Mutating a minibinder against a YgiT-type zinc finger protein

The target was a bacterial YgiT-type zinc finger domain-containing protein.

Target sequence: MCMYCKNSTTVNSTTTHVVNYKNCIIVIKNVPCLECDQCGEKYYTDEVAEHLELIVDMAKKLMQEIAVIDYPQVA

Starting binder sequence: DHHLNRLLEVVKDHPEVQRLFKKIVKTARKNRLSEEDAKMTFMAAIDRYKDVMSEEEVRRARKIMILVAKEVVNN

Predicted starting complex, target first:
């Protein structure tokens, strides 16, 4: 159920997740998310959110000013 | 690069912000970021420096970066 418009219908989608960390902007592309087909709001499942945090933590170690990373695909 | 030059003029007193904006354009082209992804990246950069920039500089930068994101994608 969409937490904004209460619509029960969502579709699988992707989004870009951007994080500012000190001198680094981390851009993670193709992150799986749920999208409300009524209002268009996007949100992550708990599983994706946890995985995303690990990817962000790894990206912080690269010490690049702008890091662009594709979210790992799972078969 | 008409709108990029306008954006750089808005933040002319902040060479570190200018450099980051130029790097975002280069990164967006290299990685073929979508218009929306480029906008999100510019928003992160502006947010990082919003306490250094004046309110007017922030306001103008946010408006012009939308046009820059379109310019980058079409170029």
């Amino acid at each position: 159920m969409c937490m904004y418009c209460k619509n029960s219908t969502t579709v699988n989608s992707t989004t870009t997740h951007v994080v500012n960390y000190k001198n680094c902007i981390i851009v993670i592309k193709n992150v799986p998310c749920l999208e409300c087909d009524q209002c268009g709001e996007k949100y992550y499942t708990d599983e994706v959110a946890e995985h995303l945090e690990l990817i962000v933590d790894m990206a912080k170690k690269l010490m690049q000013e702008i890091a662009v990373i594709d979210y790992p695909q799972v078969a | 690069d008409h709108h990029l030059n306008r954006l750089l003029e808005v933040v002319k007193d902040h060479p570190e912000v200018q450099r980051l904006f130029k790097k975002i354009v280069k990164t967006a082209r290299k990685n073929r970021l979508s218009e929306e992804d480029a906008k999100m990246t510019f928003m992160a950069a502006i947010d990082r420096y919003k306490d250094v920039m004046s309110e007017e500089e922030v306001r103008r930068a946010r408006k012009i970066m939308i046009l820059v994101a379109k310019e980058v994608v079409n170029n």

All structures and binding outcomes here were predicted by computation, and none was measured.

Round 1 made I24M+D37E+R48V in the starting binder. Ile24 had packed against target Ile66, and Asp37 had hydrogen-bonded to target Thr16. Arg48 had hydrogen-bonded to the target's Asn20 and the backbone of its Lys22 and Cys24, while lying against its Asn23 and Ile25. The variant scored far below the start and was dropped. It had no reliable bound structure, so the damage could not be traced to any one mutation.

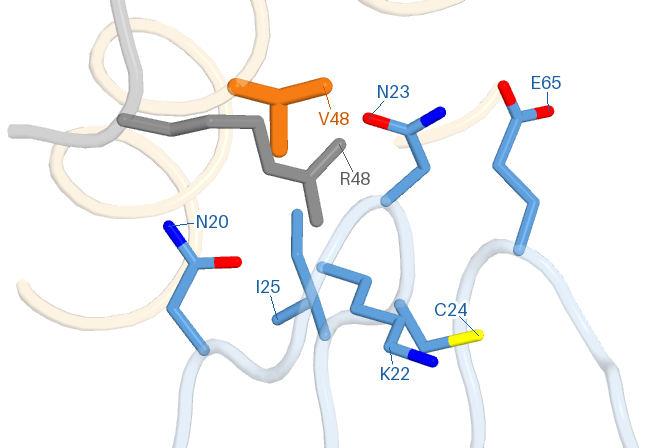
R48V beside target Asn20, Lys22, Asn23 and Cys24, with the old side chain gray, the new one orange and target residues blue. Dashes in these pictures mark polar contacts in a single prediction; the text follows the consensus of the predictions, so the two can differ.

Round 2 applied T41W+A44H+R48Q to the binder's third helix. Thr41 had only grazed target Ile25 and Val27, Ala44 had touched target Ile25 and made a backbone hydrogen bond to target Asn20, and Arg48 had held its polar network. Predicted binding was much weaker than for the start. No dependable complex emerged, possibly because the rings at 41 and 44 needed more room than the target's strands allowed.

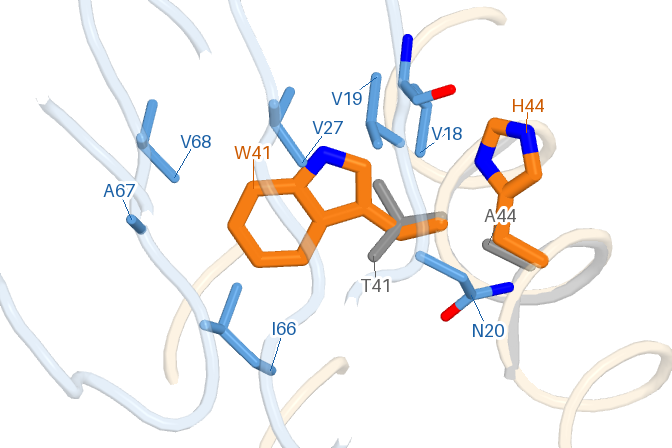
T41W and A44H overlaid on the earlier design's pose, near target Val18, Asn20, Val27 and Ile66.

Round 3 tried T41V+M65H. Binder Thr41 had been in marginal contact with target Ile25 and Val27, and Met65, in the binder's fourth helix, had no lasting target contact. This design scored above the start and became the running best. Val41 now packed against target Ile25, while His65 made no steady contact. Exchanging a hydroxyl for a methyl probably suited this nonpolar patch without adding much bulk, though the mutations were not tested separately.

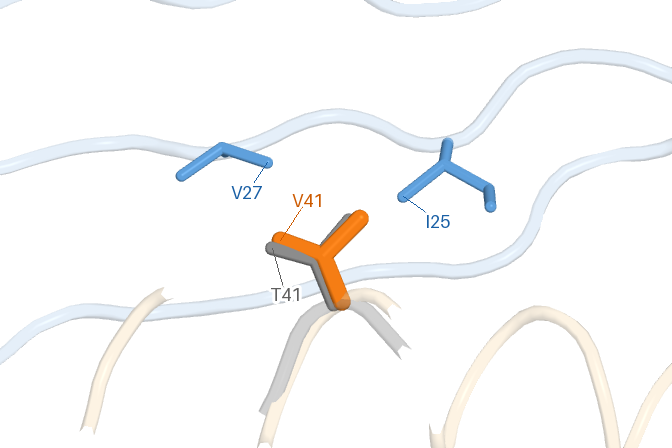
T41V with target Ile25 and Val27.

Round 4 added D37H+R48M to that design. Binder Asp37 had hydrogen-bonded to target Thr16, and Arg48 to target Asn20, Lys22 and Cys24. The result fell far below the running best. The binder could not be placed with confidence, so disruption of those polar contacts remained only a possible cause.

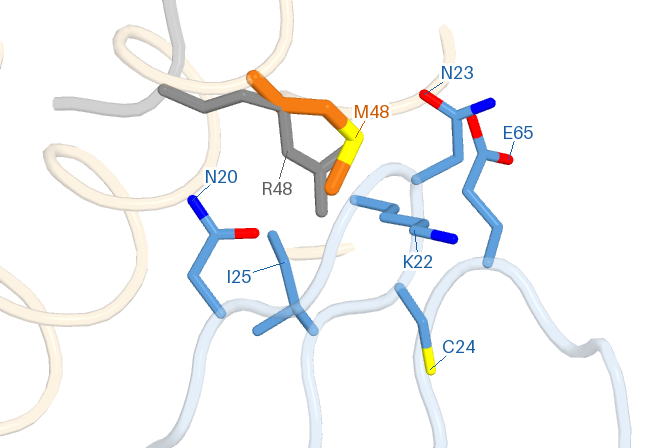
R48M among target Asn20, Lys22, Asn23, Cys24 and Ile25.

Round 5 introduced R19V+L20F+V41E. In the binder, Arg19 had formed a salt bridge with target Glu65, Leu20 had rested on target Glu65 and Ile66, and Val41 on target Ile25. The variant was predicted to bind much more weakly than the running best and gave no trustworthy pose. A carboxylate facing nonpolar strand residues was a likely penalty, although the loss of arginine or the larger ring at 20 could also have mattered.

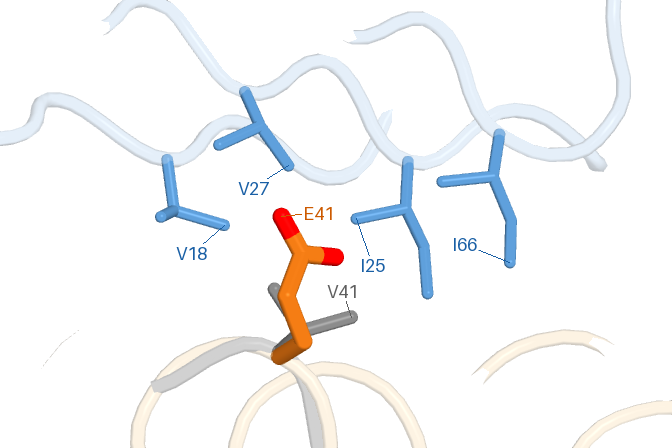
V41E superimposed on the earlier design's pose, with target Val18, Ile25, Val27 and Ile66.

Round 6 tested K23E+R48Y. Binder Lys23 had lain along target Glu65 and Ile66, pairing its charge with the glutamate, while Arg48 had bonded in and around the target's Lys22 loop. The pair scored far below the running best, and its placement was uncertain. Repulsion between the new Glu23 and target Glu65 was plausible, as was a poor fit for the rigid tyrosine.

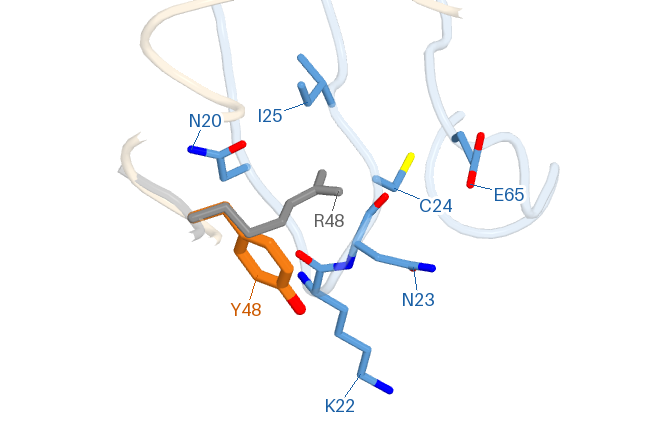
R48Y near target Asn20, Lys22, Asn23 and Ile25.

Round 7 made D37L+R48L, replacing the binder's hydrogen-bond partners for target Thr16 and for target Asn20, Lys22 and Cys24. Binding was predicted to be far weaker than for the running best. No reliable structure was available to explain it, though leucine side chains could not have supplied hydrogen bonds at either site.

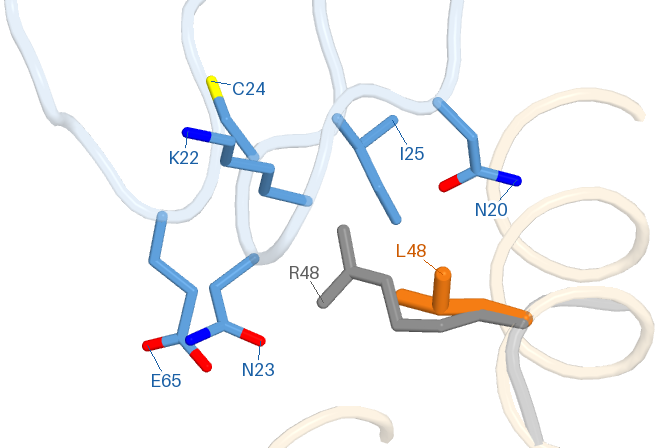
R48L laid over the earlier design's pose, beside target Asn20, Lys22, Asn23 and Cys24.

Round 8 combined K23L+I24V+R48Q. Binder Lys23 had held the salt bridge to target Glu65, both it and Ile24 had touched target Ile66, and Arg48 had supplied its hydrogen-bond network. The variant was predicted to bind more tightly and became the running best. Leu23 still covered target Glu65 and Ile66, Val24 stayed on target Ile66, and binder Val41 gained contact with target Val27. Gln48 simply rested against target Asn23. Neither the lysine's salt bridge nor the arginine's network was therefore essential, and a better fit of nonpolar surfaces may have outweighed their loss.

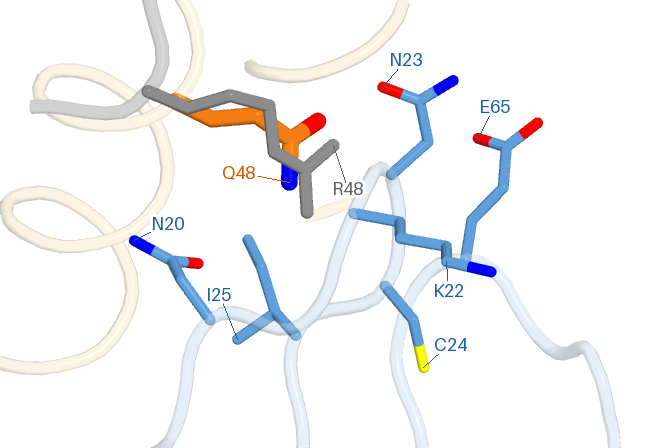
R48Q with target Asn20, Lys22, Asn23, Cys24 and Ile25.

Round 9 added D47K+K63E. Binder Asp47 had just brushed target Asn20, and Lys63, in the binder's fourth helix, had no persistent target partner. The design scored above the running best, and both mutations were carried forward. Lys47 packed against target Asn20, probably thanks to its longer reach. Glu63 made no steady target contact, but an indirect contribution could not be excluded.

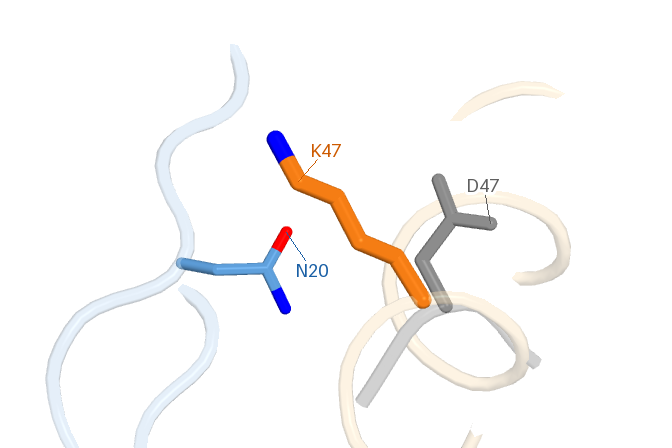
D47K beside target Asn20.

Round 10 tried R19E+V24I+M40F. Binder Arg19 had paired with target Glu65, Val24 had touched target Ile66, and Met40 had lain across target Thr16 and Val18. This variant landed far below the running best, without a credible bound arrangement. Since isoleucine at 24 had been accommodated earlier, charge repulsion at 19 or an inflexible ring at 40 seemed the likelier cause.

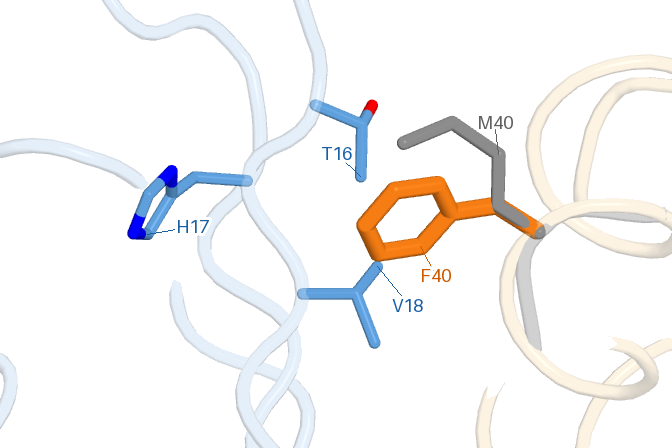
M40F overlaid on the earlier design's pose, with target Thr16, His17 and Val18.

Round 11 made V24Y+M40S, where binder Val24 had met target Ile66 and Met40 had covered target Thr16 and Val18. It was predicted to bind much more weakly than the running best. Tyr24 reached target Ile25 as well as Ile66, but Ser40 scarcely met target Val18. Binder Leu20 and Val41, both against target Ile66 in the running best, lost that contact. Leu20 picked up target Glu65, and binder Gln48 hydrogen-bonded to the target backbone at Lys22 and Asn23. Tyrosine may have pushed its neighbours aside, while serine appeared too short to replace methionine.

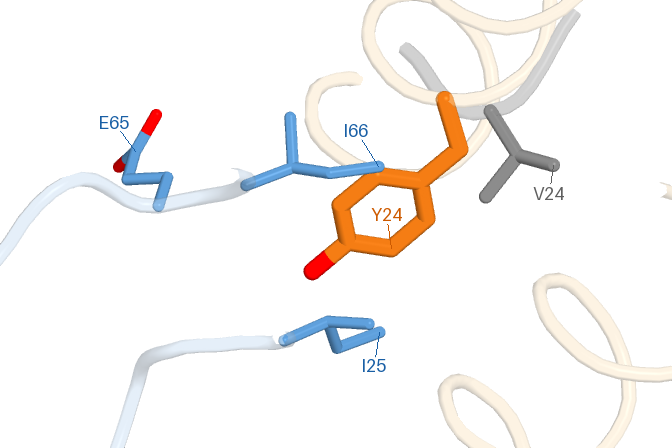
V24Y near target Ile25, Glu65 and Ile66.

Round 12 tested L20Y+D37I. Binder Leu20 had sat against target Ile66, and Asp37 had hydrogen-bonded to target Thr16. The variant scored far below the running best and could not be positioned reliably. Crowding by tyrosine and removal of the polar group at 37 were both reasonable suspects.

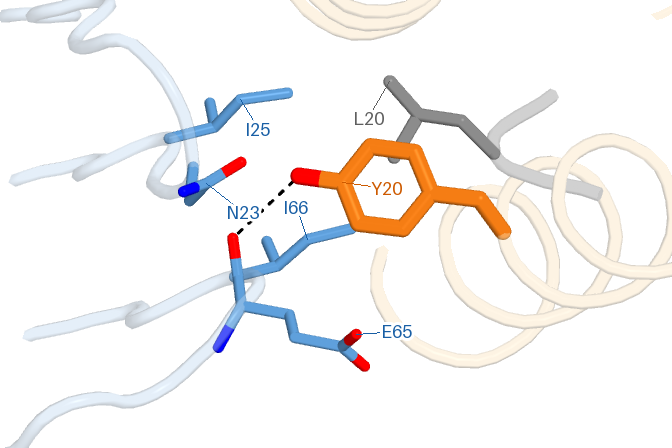
L20Y with target Asn23, Ile25, Glu65 and Ile66.

Round 13 applied K47D+Q48R, returning both binder positions to their starting residues. Lys47 had contacted target Asn20, and Gln48 target Asn23. The design scored below the running best and was not kept. Arg48 rebuilt its original hydrogen bonds, but Asp47 hardly reached target Asn20, and binder Leu20 and Val41 came off target Ile66. The recovered bonds apparently did not make up for the lost packing.

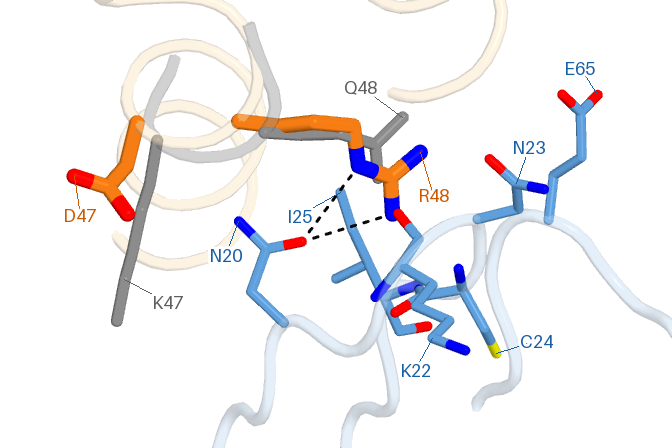
Q48R and K47D beside target Asn20, Lys22, Asn23 and Cys24.

Round 14 introduced N31V+L33V. Asn31, in the binder's second helix, had touched target Val68, and Leu33, in the following loop, had leaned on target Lys29. Predicted binding was far weaker than for the running best. There was no dependable pose to show why, although beta-branched valines might have disturbed the turn between the helices.

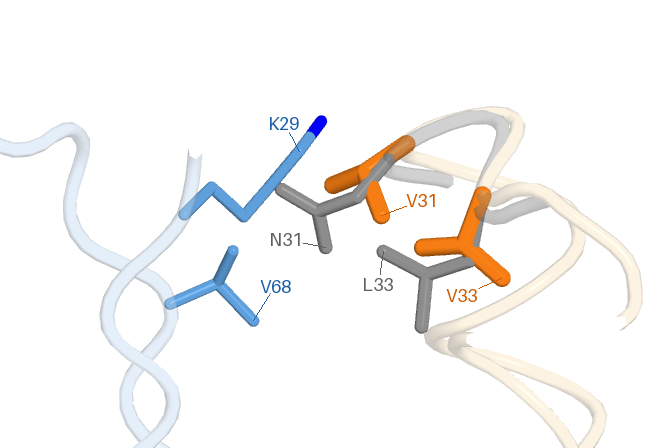
L33V and N31V superimposed on the earlier design's pose, with target Lys29 and Val68.

Round 15 made L23V+A44V. Binder Leu23 had covered target Glu65 and Ile66, while Ala44 had sat against target Ile25 with a backbone hydrogen bond to target Asn20. The pair scored far below the running best. Val23 kept the same partners, and Val44 touched target Val18, Asn20 and Ile25, but the backbone bond disappeared, and binder Leu20 and Val41 lost target Ile66. Extra bulk at 44 probably propped the helix away from the target.

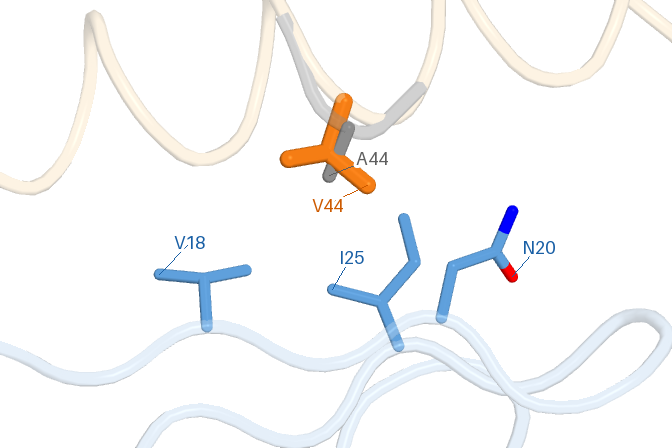
A44V among target Val18, Asn20 and Ile25.

Round 16 tried L20I+N31L. Binder Leu20 had packed against target Ile66, and Asn31 against target Val68. The variant was predicted to bind much more weakly than the running best. Leu31 kept target Val68, but Ile20 only skimmed target Glu65. Binder Leu33 left target Lys29, and Asp37 traded its packing against target Thr16 for a salt bridge with that lysine. Binder Gln48 gained a hydrogen bond to the backbone of target Lys22. These scattered changes suggested that the binder had shifted, with new polar contacts failing to offset lost packing.

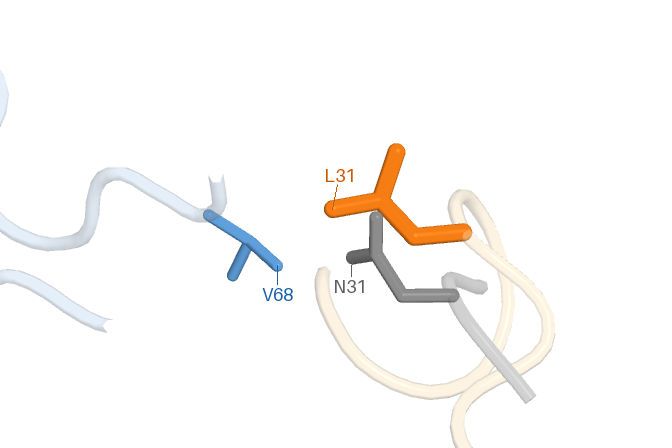
N31L beside target Val68.

The best design overall came from round 9. It carried K23L+I24V+T41V+D47K+R48Q+K63E+M65H, scored far above the start, and had a confidently predicted interface.

Final binder sequence: DHHLNRLLEVVKDHPEVQRLFKLVVKTARKNRLSEEDAKMVFMAAIKQYKDVMSEEEVRRAREIHILVAKEVVNN

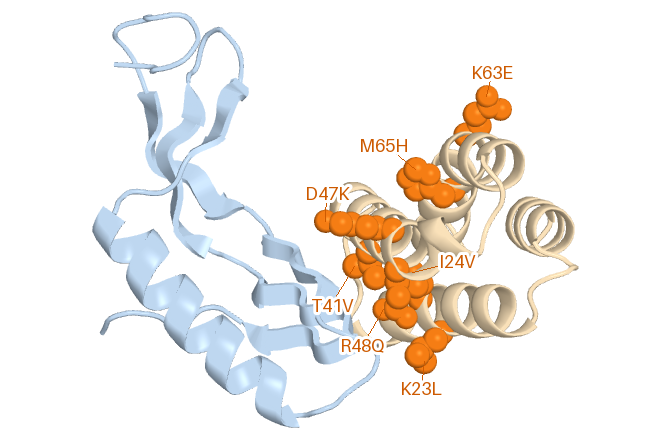
The whole final complex, with the target pale blue, the binder pale orange and side chains that differ from the start as orange spheres.

For this target, the predictions favored a close-fitting, mostly nonpolar cluster around target Ile66, formed by binder Leu20, Leu23, Val24, Thr27 and Val41. They also favored a small Ala44 against target Ile25, with its backbone hydrogen bond to target Asn20, and a long, flexible Met40 over target Thr16 and Val18. Around this core, the preferred binder paired Arg19 with target Glu65 and Asp37 with target Thr16. It placed Asn31 on target Val68, Leu33 on target Lys29, and the long polar Lys47 and Gln48 on target Asn20 and Asn23.

The predictions disfavored variants with aromatic rings at binder positions 20, 24, 40 or 41, larger residues at 44, acidic residues at 19, 23 or 41, or replacements for Asp37. Because mutations always came in groups, these cautions were inferences about individual positions. Across the modelled complexes, added hydrogen bonds or salt bridges did not rescue any design that lost packing around target Ile66.